The starting design was an 89-residue minibinder that laid two helices along a helical, largely hydrophobic face of its target, a sequence from the Arf-GAP with coiled-coil, ANK repeat and PH domain-containing protein of Euteleosteomorpha.

Target sequence: MTVKLDFEECLKDSPRFRAEIELVQTDVSELETRLEKLVKQCQAMLEAGRVYCQTSKSFVNGLRDLGHHCSGDKTMEECLDKFSLKLSIILEAQGEVIETTQKSVKTKLQNFVKESVRCFFI

Starting design: MSDERRLIRRIRRLRRIFRRQDRELRRLLDQLEREARRRGNSFRSIIPTILAIVLRLVKLFVKMFMEIFEAIVRLMERFFRRRRRRRRP

The two are predicted to dock like this:
Amino acid sequence: MTVKLDFEECLKDSPRFRAEIELVQTDVSELETRLEKLVKQCQAMLEAGRVYCQTSKSFVNGLRDLGHHCSGDKTMEECLDKFSLKLSIILEAQGEVIETTQKSVKTKLQNFVKESVRCFFI
Amino acid sequence: MSDERRLIRRIRRLRRIFRRQDRELRRLLDQLEREARRRGNSFRSIIPTILAIVLRLVKLFVKMFMEIFEAIVRLMERFFRRRRRRRRP
Repeated sequence: MTVKLDFEECLKDSPRFRAEIELVQTDVSELETRLEKLVKQCQAMLEAGRVYCQTSKSFVNGLRDLGHHCSGDKTMEECLDKFSLKLSIILEAQGEVIETTQKSVKTKLQNFVKESVRCFFI
Repeated sequence: MSDERRLIRRIRRLRRIFRRQDRELRRLLDQLEREARRRGNSFRSIIPTILAIVLRLVKLFVKMFMEIFEAIVRLMERFFRRRRRRRRP
């Protein structure tokens, strides 16, 4: 094979060289498609998380209100108020992380689409 | 970089808040259960039981989402760093 003098020029025009390049391009394109799908699936899960935070806070506030109407025990009512407040602190902090993640993922996905479209036209 | 640093900082803040509030929530839940048992009212016992379930669900979601958020940060850093390299000759 060292006797093959013009190896590089034959490689450029060979069907085998083109097949190898096409295979690499297909693998990269499939990976990008799978990553885009994963990002969209992540956004759907994050939205469910946001709704969970809102509904959990509303549900616990509802239980607090119910306890106030049915209790007659001031100590129990004070515990319900404190419980609801402290749980809301956790849910608000969790919601802030979720919203931050949603915005960051949305921004990066939009930039990815813009860059991919630009590459096709150039 | 600053977006990933900001998200990591918020995840760390969530972890601190969760640990402190979870401890206090368990104390309040124990107190609610004692008050309901002392009164002997079945309706009053339902409220602490439901709140225990809610607290357990919140704990599971916080732990799950902290793992997911850290994974998302790693994926975003690796994915967009590789895209920048491909575009820079």

The binder's first helix followed the target from T100 back to D73, with binder L25, L28 and L32 covering the stretch around target C79 and F83. Beyond a short loop, the second helix ran past target F59, L63, Y52 and L46 to reach F112. No affinity was measured: every structure and outcome described here is a computed prediction. Each step edited the binder and was compared with the parent sequence, the best design up to that point.

The first step introduced Q21I and R87Q, and modeling suggested that the pair greatly loosened binding. Binder Q21 had rested against target K86, I89 and I90, whereas binder R87 had no stable partner. The variant could not be placed reliably, so its contacts offered no explanation.

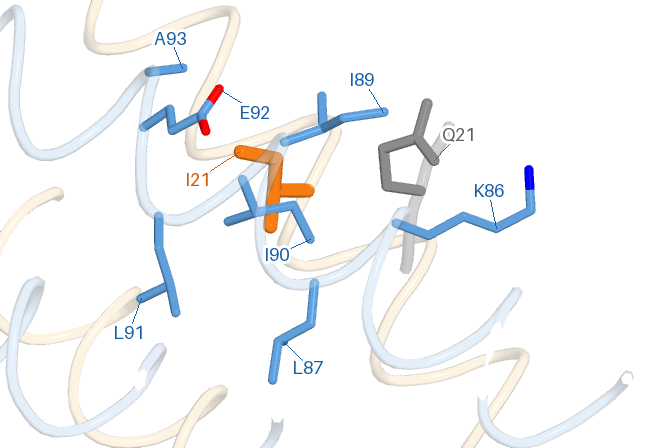
Q21I laid onto the parent's pose near target K86, I89 and I90, with the old side chain gray, the new one orange and target residues blue. Each close-up shows one of several predicted models, with close polar atoms joined by dashes; the description keeps to bonds found in a majority of the models.

The I17M and L25H variant was predicted to be strongly affinity-reducing. Binder I17 had met target I89, I90 and A93, and binder L25 had covered target F83, K86 and L87. No dependable pose emerged, but a polar imidazole plausibly suited that mostly nonpolar patch less well than leucine.

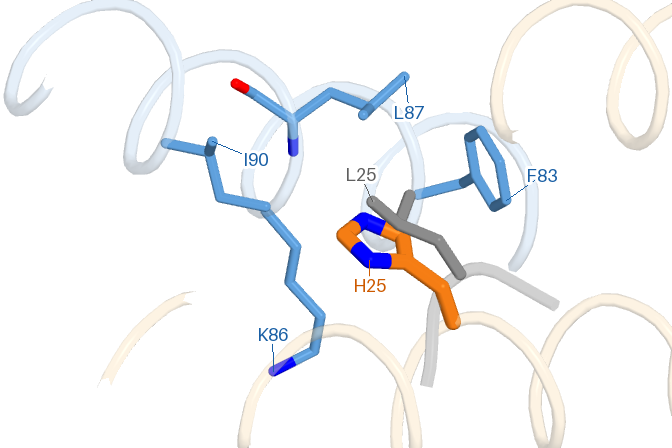
L25H beside target F83, K86 and L87.

Adding L25Y and L51V was expected to make binding much weaker. The two binder leucines had converged on target F83 from different helices, with L51 also reaching target L63. Enlarging one and shortening the other may have spoiled their fit, although the variant's placement was too uncertain to tell.

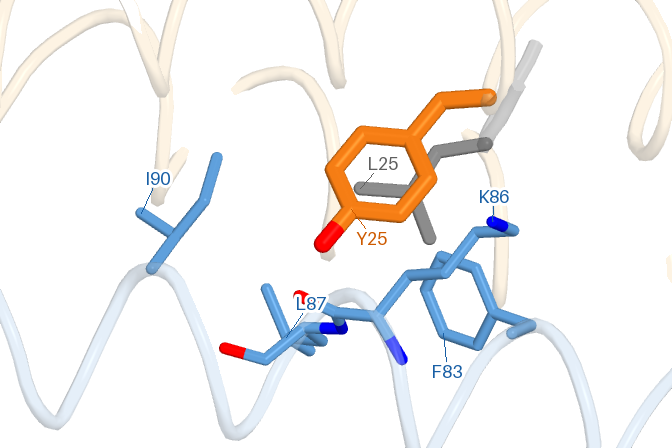
L25Y with target F83, K86, L87 and I90.

The modeled complex suggested that L25H, F69L and F80V together loosened binding. Binder H25 kept the leucine's neighbors and hydrogen-bonded to the backbone of target F83 and L87. Binder position 69 exchanged target L46, V97 and I98 for T101, and position 80 lost a marginal contact with target F112. The new hydrogen bonding evidently did not offset the combined cost.

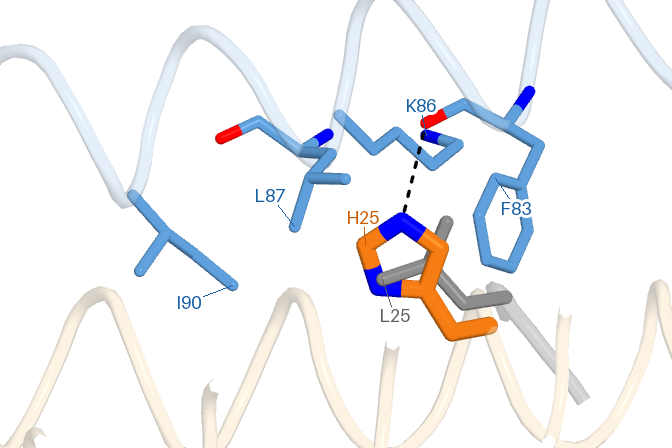
L25H against target F83, K86 and L87.

Combining I17W with L51N was computed to be a large affinity-reducing change, and left no trustworthy pose. A bulky indole may have crowded the spot where binder I17 met target I89, I90 and A93. Asparagine at binder position 51 would also have offered a polar amide to hydrophobic target L63 and F83.

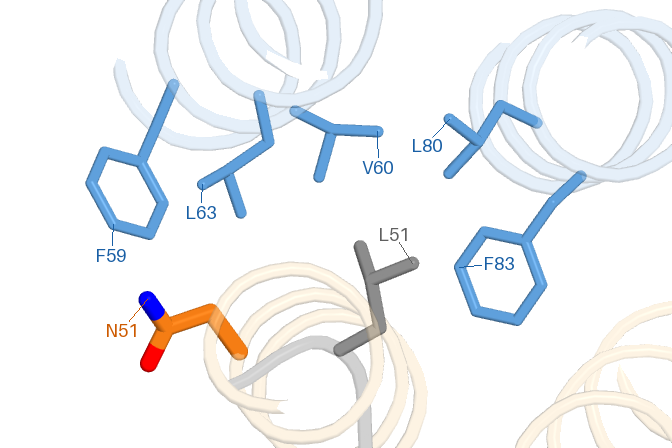
L51N overlaid on the parent's pose among target F59, L63, L80 and F83.

Adding I11L and R44K was expected to leave binding about the same. Binder L11 settled against target V97, which the isoleucine had only grazed. In the binder's loop, K44 kept the arginine's contact with target M76 and formed a salt bridge to target D73. These conservative edits brought no clear benefit and were not retained.

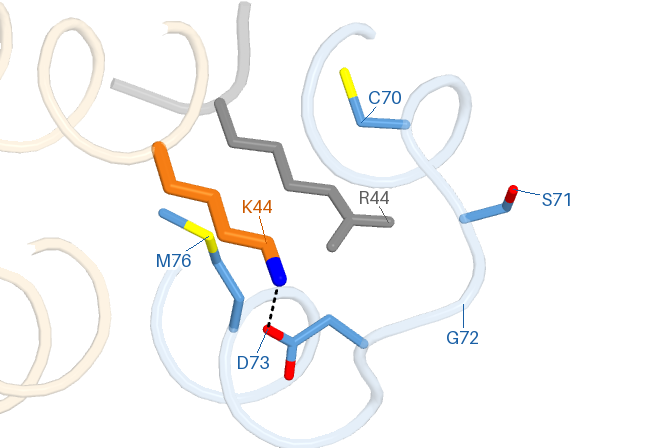
R44K near target D73 and M76.

With E35K and F80I, the model suggested essentially unchanged binding. Binder E35 had sat near the like charge of target D73; lysine removed that pairing, hydrogen-bonded to target T75 and touched target M76. Binder position 80 shifted from brushing target F112 to brushing K108. The apparent repulsion may have mattered little at this edge, and the parent sequence stood.

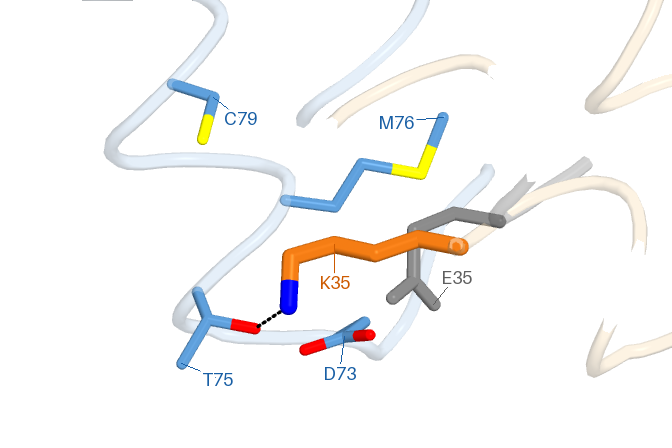
E35K alongside target D73, T75 and M76.

The F18L and F69I variant was predicted to be affinity-enhancing. Binder L18 preserved the phenylalanine's contact with target I90, while binder I69 left target L46, V97 and I98 for T101. Binder E4 and V62 gained contact with target K108 and Q94, respectively. Replacing the rings with smaller side chains may have let the helices settle better, though neither edit was tested alone. This became the parent sequence.

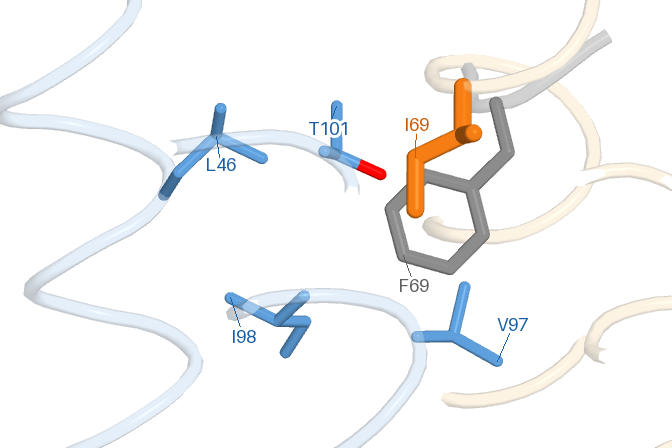
F69I with target L46, V97, I98 and T101.

Adding Q21I, L25H and R87Q was expected to make binding far weaker. Binder I21 touched target K86 as well as I89 and I90, binder H25 again hydrogen-bonded to the target backbone, and binder Q87 reached target C119. These added contacts did not explain the decline, although the cost of burying a polar histidine could have contributed.

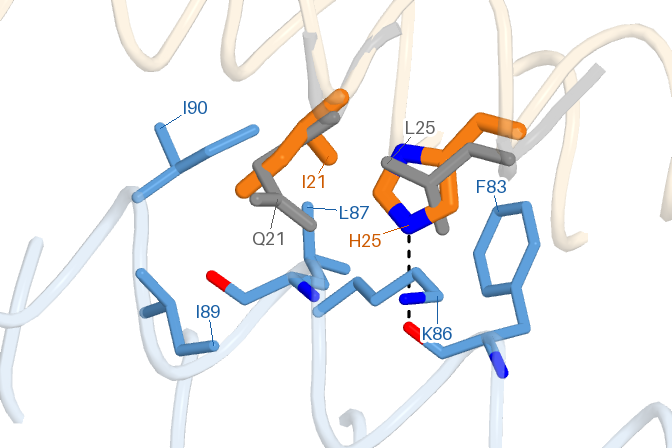
L25H and Q21I facing target F83, K86, L87, I89 and I90.

The modeled complex suggested that L7Y, E24H and V58I loosened binding. Binder Y7 kept target T101 but lost T100, and binder H24 stayed beside target K86 without the glutamate's salt bridge. Binder I58 met target L87 and L91, as valine had. Nearby, binder I50 and L51 lost target F59 and L63, respectively, so both charge pairing and packing may have suffered.

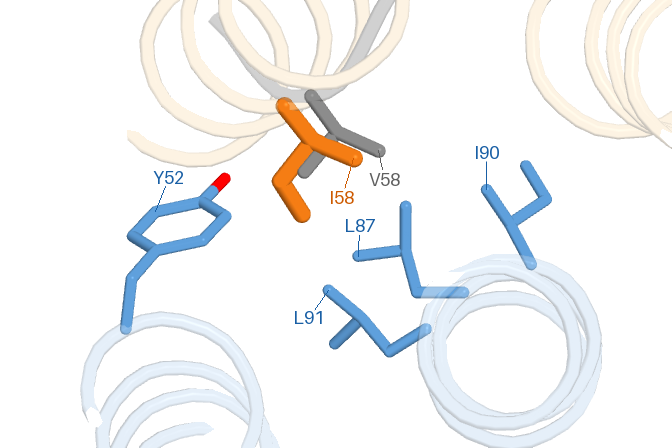
V58I near target Y52, L87 and L91.

The L14V and V54A variant was an affinity-enhancing change in the predictions. Binder V14 still reached target A93, Q94 and V97, whereas binder A54 gave up target F59. Further along the second helix, binder M66, I68 and I69 gained target V97, M45 and L46, respectively. The smaller side chains perhaps allowed that helix to seat more closely, and both were carried into the new parent sequence.

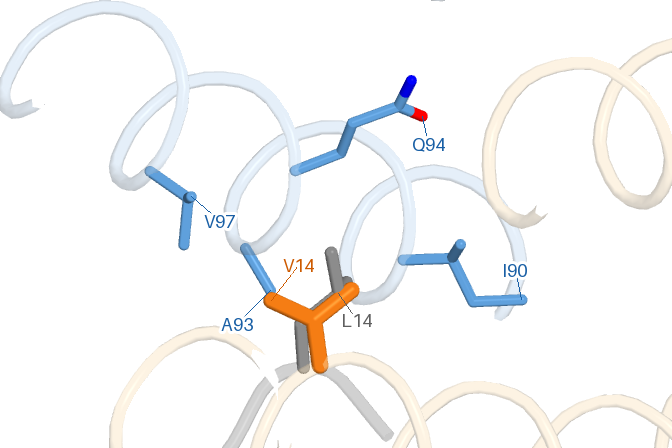
L14V opposite target A93, Q94 and V97.

Adding L25H and F43R was expected to weaken binding sharply. Binder H25 hydrogen-bonded to the backbone of target F83, but the loop's R43 abandoned target L66 and C70, which phenylalanine had covered. Binder L32 also lost target L80, and binder I50 lost target F59 and L63. Introducing polar groups at these hydrophobic contacts probably disturbed this end of the interface.

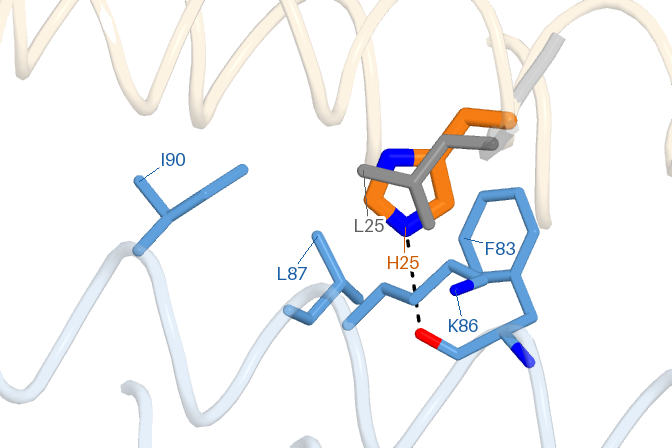
L25H amid target F83, K86, L87 and I90.

Modeling suggested that L25H with R83F loosened binding. Binder F83 only skimmed target E115, with which the arginine had formed a salt bridge. Binder H25 made its familiar backbone hydrogen bonds, while binder L32 and I50 again lost target L80 and F59. Histidine at position 25 had now accompanied a decline with varied partner edits, implicating it without isolating it.

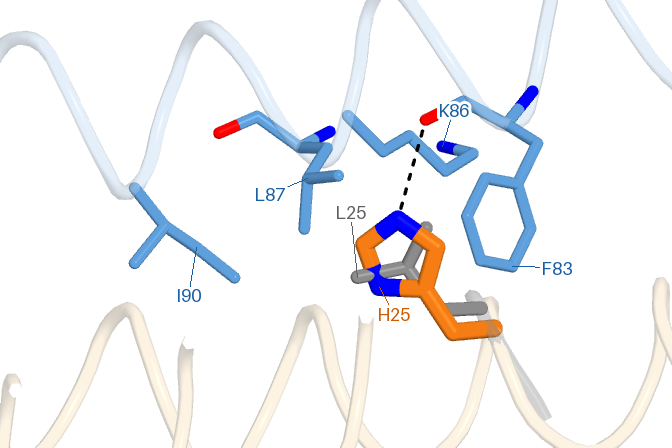
L25H next to target F83, K86 and L87.

The I17M and Q21I variant was computed to be severely affinity-reducing. In the parent sequence, binder I17 touched target I90, and binder Q21 lay a turn away against target K86, I89 and I90. The variant had no reliable placement to interpret, but both edits had also appeared in earlier steep declines.

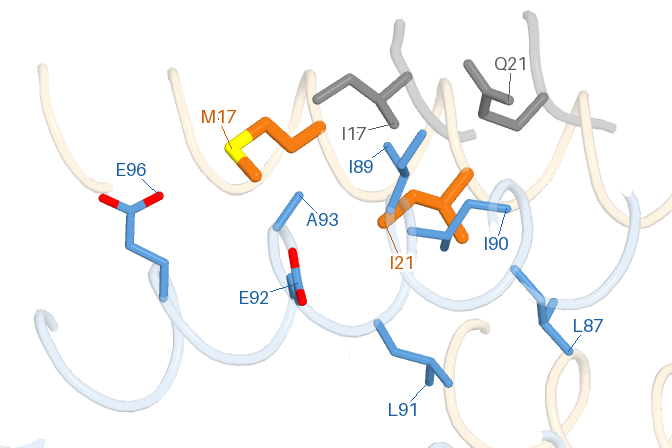
Q21I and I17M superimposed on the parent's pose near target I89, I90 and A93.

Adding R13K, R82Y and R86S was expected to make little difference to binding. Binder R13 had only grazed target A93, binder R82 and R86 had no lasting partners, and none of the replacements engaged the target. These positions seemed to contribute little, and the parent sequence was kept.

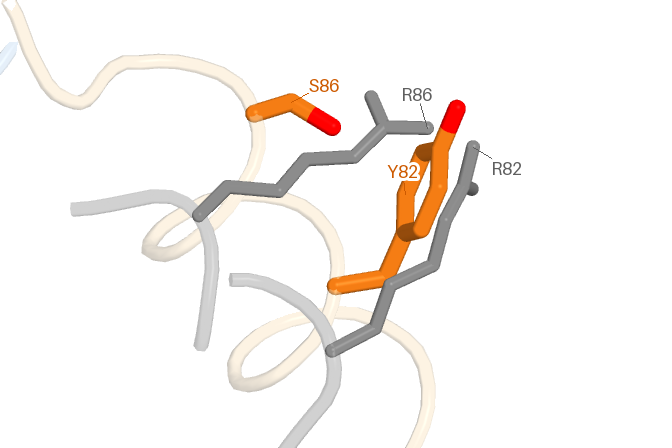
R82Y and R86S, with the old binder laid onto the new pose and no target residue near enough to be drawn.

The modeled complex suggested that V58L and F80Y loosened binding. Binder L58 kept target L91 but traded L87 for I90, and binder Y80 lost the phenylalanine's contact with target K108. As with isoleucine earlier, a larger hydrocarbon at position 58 brought no evident benefit, although the edit at position 80 could have shared the blame.

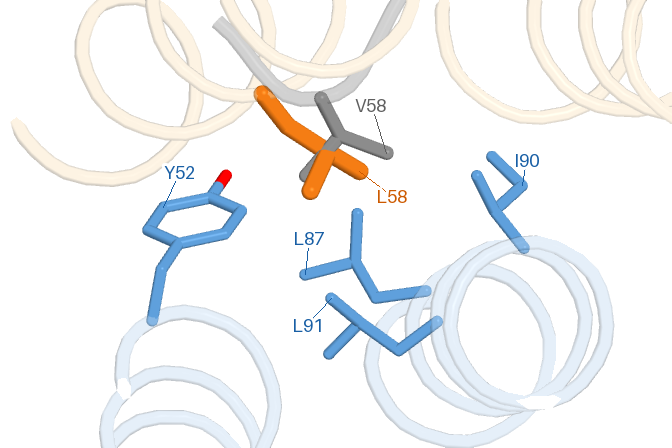
V58L among target Y52, L87, I90 and L91.

The Q31E, V58D and M66N variant was predicted to be affinity-enhancing. Binder E31 stayed against target C79. Binder D58 retained target L87 and L91 while hydrogen-bonding to target Y52 and S56, and binder N66 replaced a contact with target V97 by a hydrogen bond to Q94. Burying a carboxylate is usually costly, but these hydroxyl partners may have compensated in a way unavailable to valine, isoleucine or leucine. All three edits entered the parent sequence, their separate contributions unresolved.

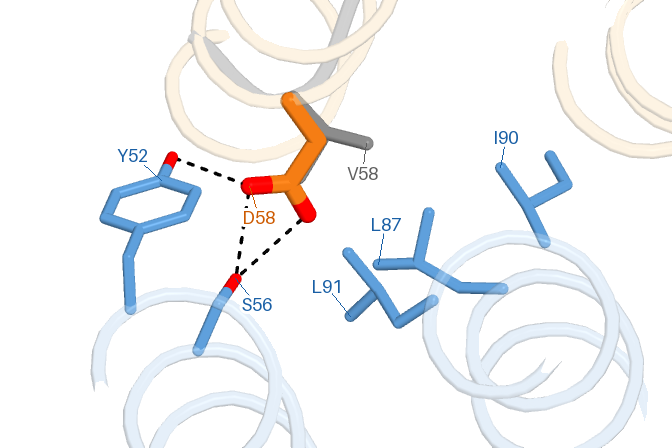
V58D with target Y52, S56, L87 and L91.

Adding V14L and E24M was expected to make binding much weaker. Binder L14 reached target Q94 and V97 in addition to A93, and binder M24 remained against target K86 but lacked a complementary charge. Binder L29, L51 and L57 lost target F83, V60 and Y52, respectively. The larger residue at position 14 may have displaced the helices, consistent with the earlier gain that accompanied valine. Neither edit was kept.

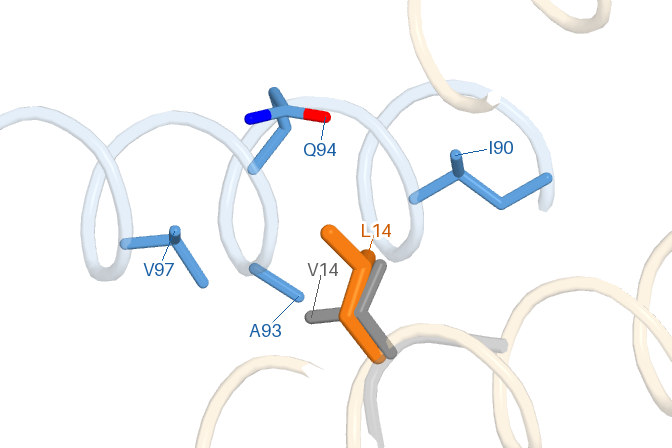
V14L facing target A93, Q94 and V97.

The best design overall therefore carried L14V, F18L, Q31E, V54A, V58D, M66N and F69I. It was predicted to bind far better than the starting design, with a confidently modeled interface.

Final design: MSDERRLIRRIRRVRRILRRQDRELRRLLDELEREARRRGNSFRSIIPTILAIALRLDKLFVKMFNEIIEAIVRLMERFFRRRRRRRRP

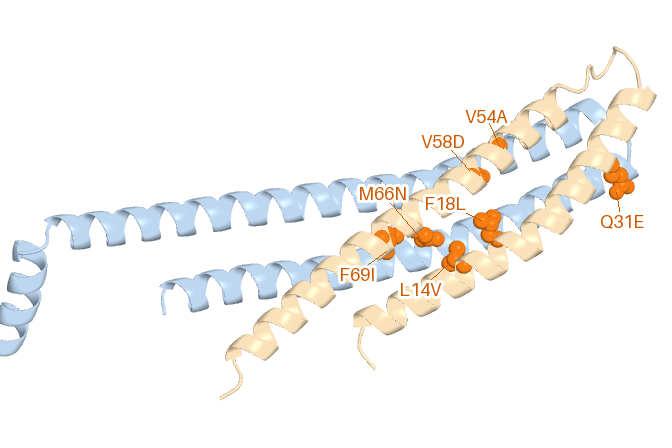
The final complex, with the target pale blue, the binder pale orange and side chains that differ from the start shown as orange spheres.

The predictions favored a hydrophobic core of binder L25, L28, L29, L32, I50 and L51 over target F59, L63, C79, L80, F83 and L87, extended by binder I17 and Q21 at target I90. Along the second helix, binder F61 and F65 covered the region of target L46, G49 and Y52, while binder M76, F79 and F80 covered that of target K108 and F112. Compact side chains were preferred at binder positions 14, 18, 54 and 69. Polar residues were favored where the target supplied partners, with binder D58 at target Y52 and S56 and binder N66 at target Q94, as was keeping binder E24 beside target K86.

Because edits always came in groups, each preference remained an inference. On that footing, the predictions argued against histidine or tyrosine at binder position 25, methionine or tryptophan at 17, isoleucine at 21, valine or asparagine at 51, and larger aliphatic residues at 14 or 58. They favored a close hydrophobic fit with well-matched hydrogen bonds over added bulk.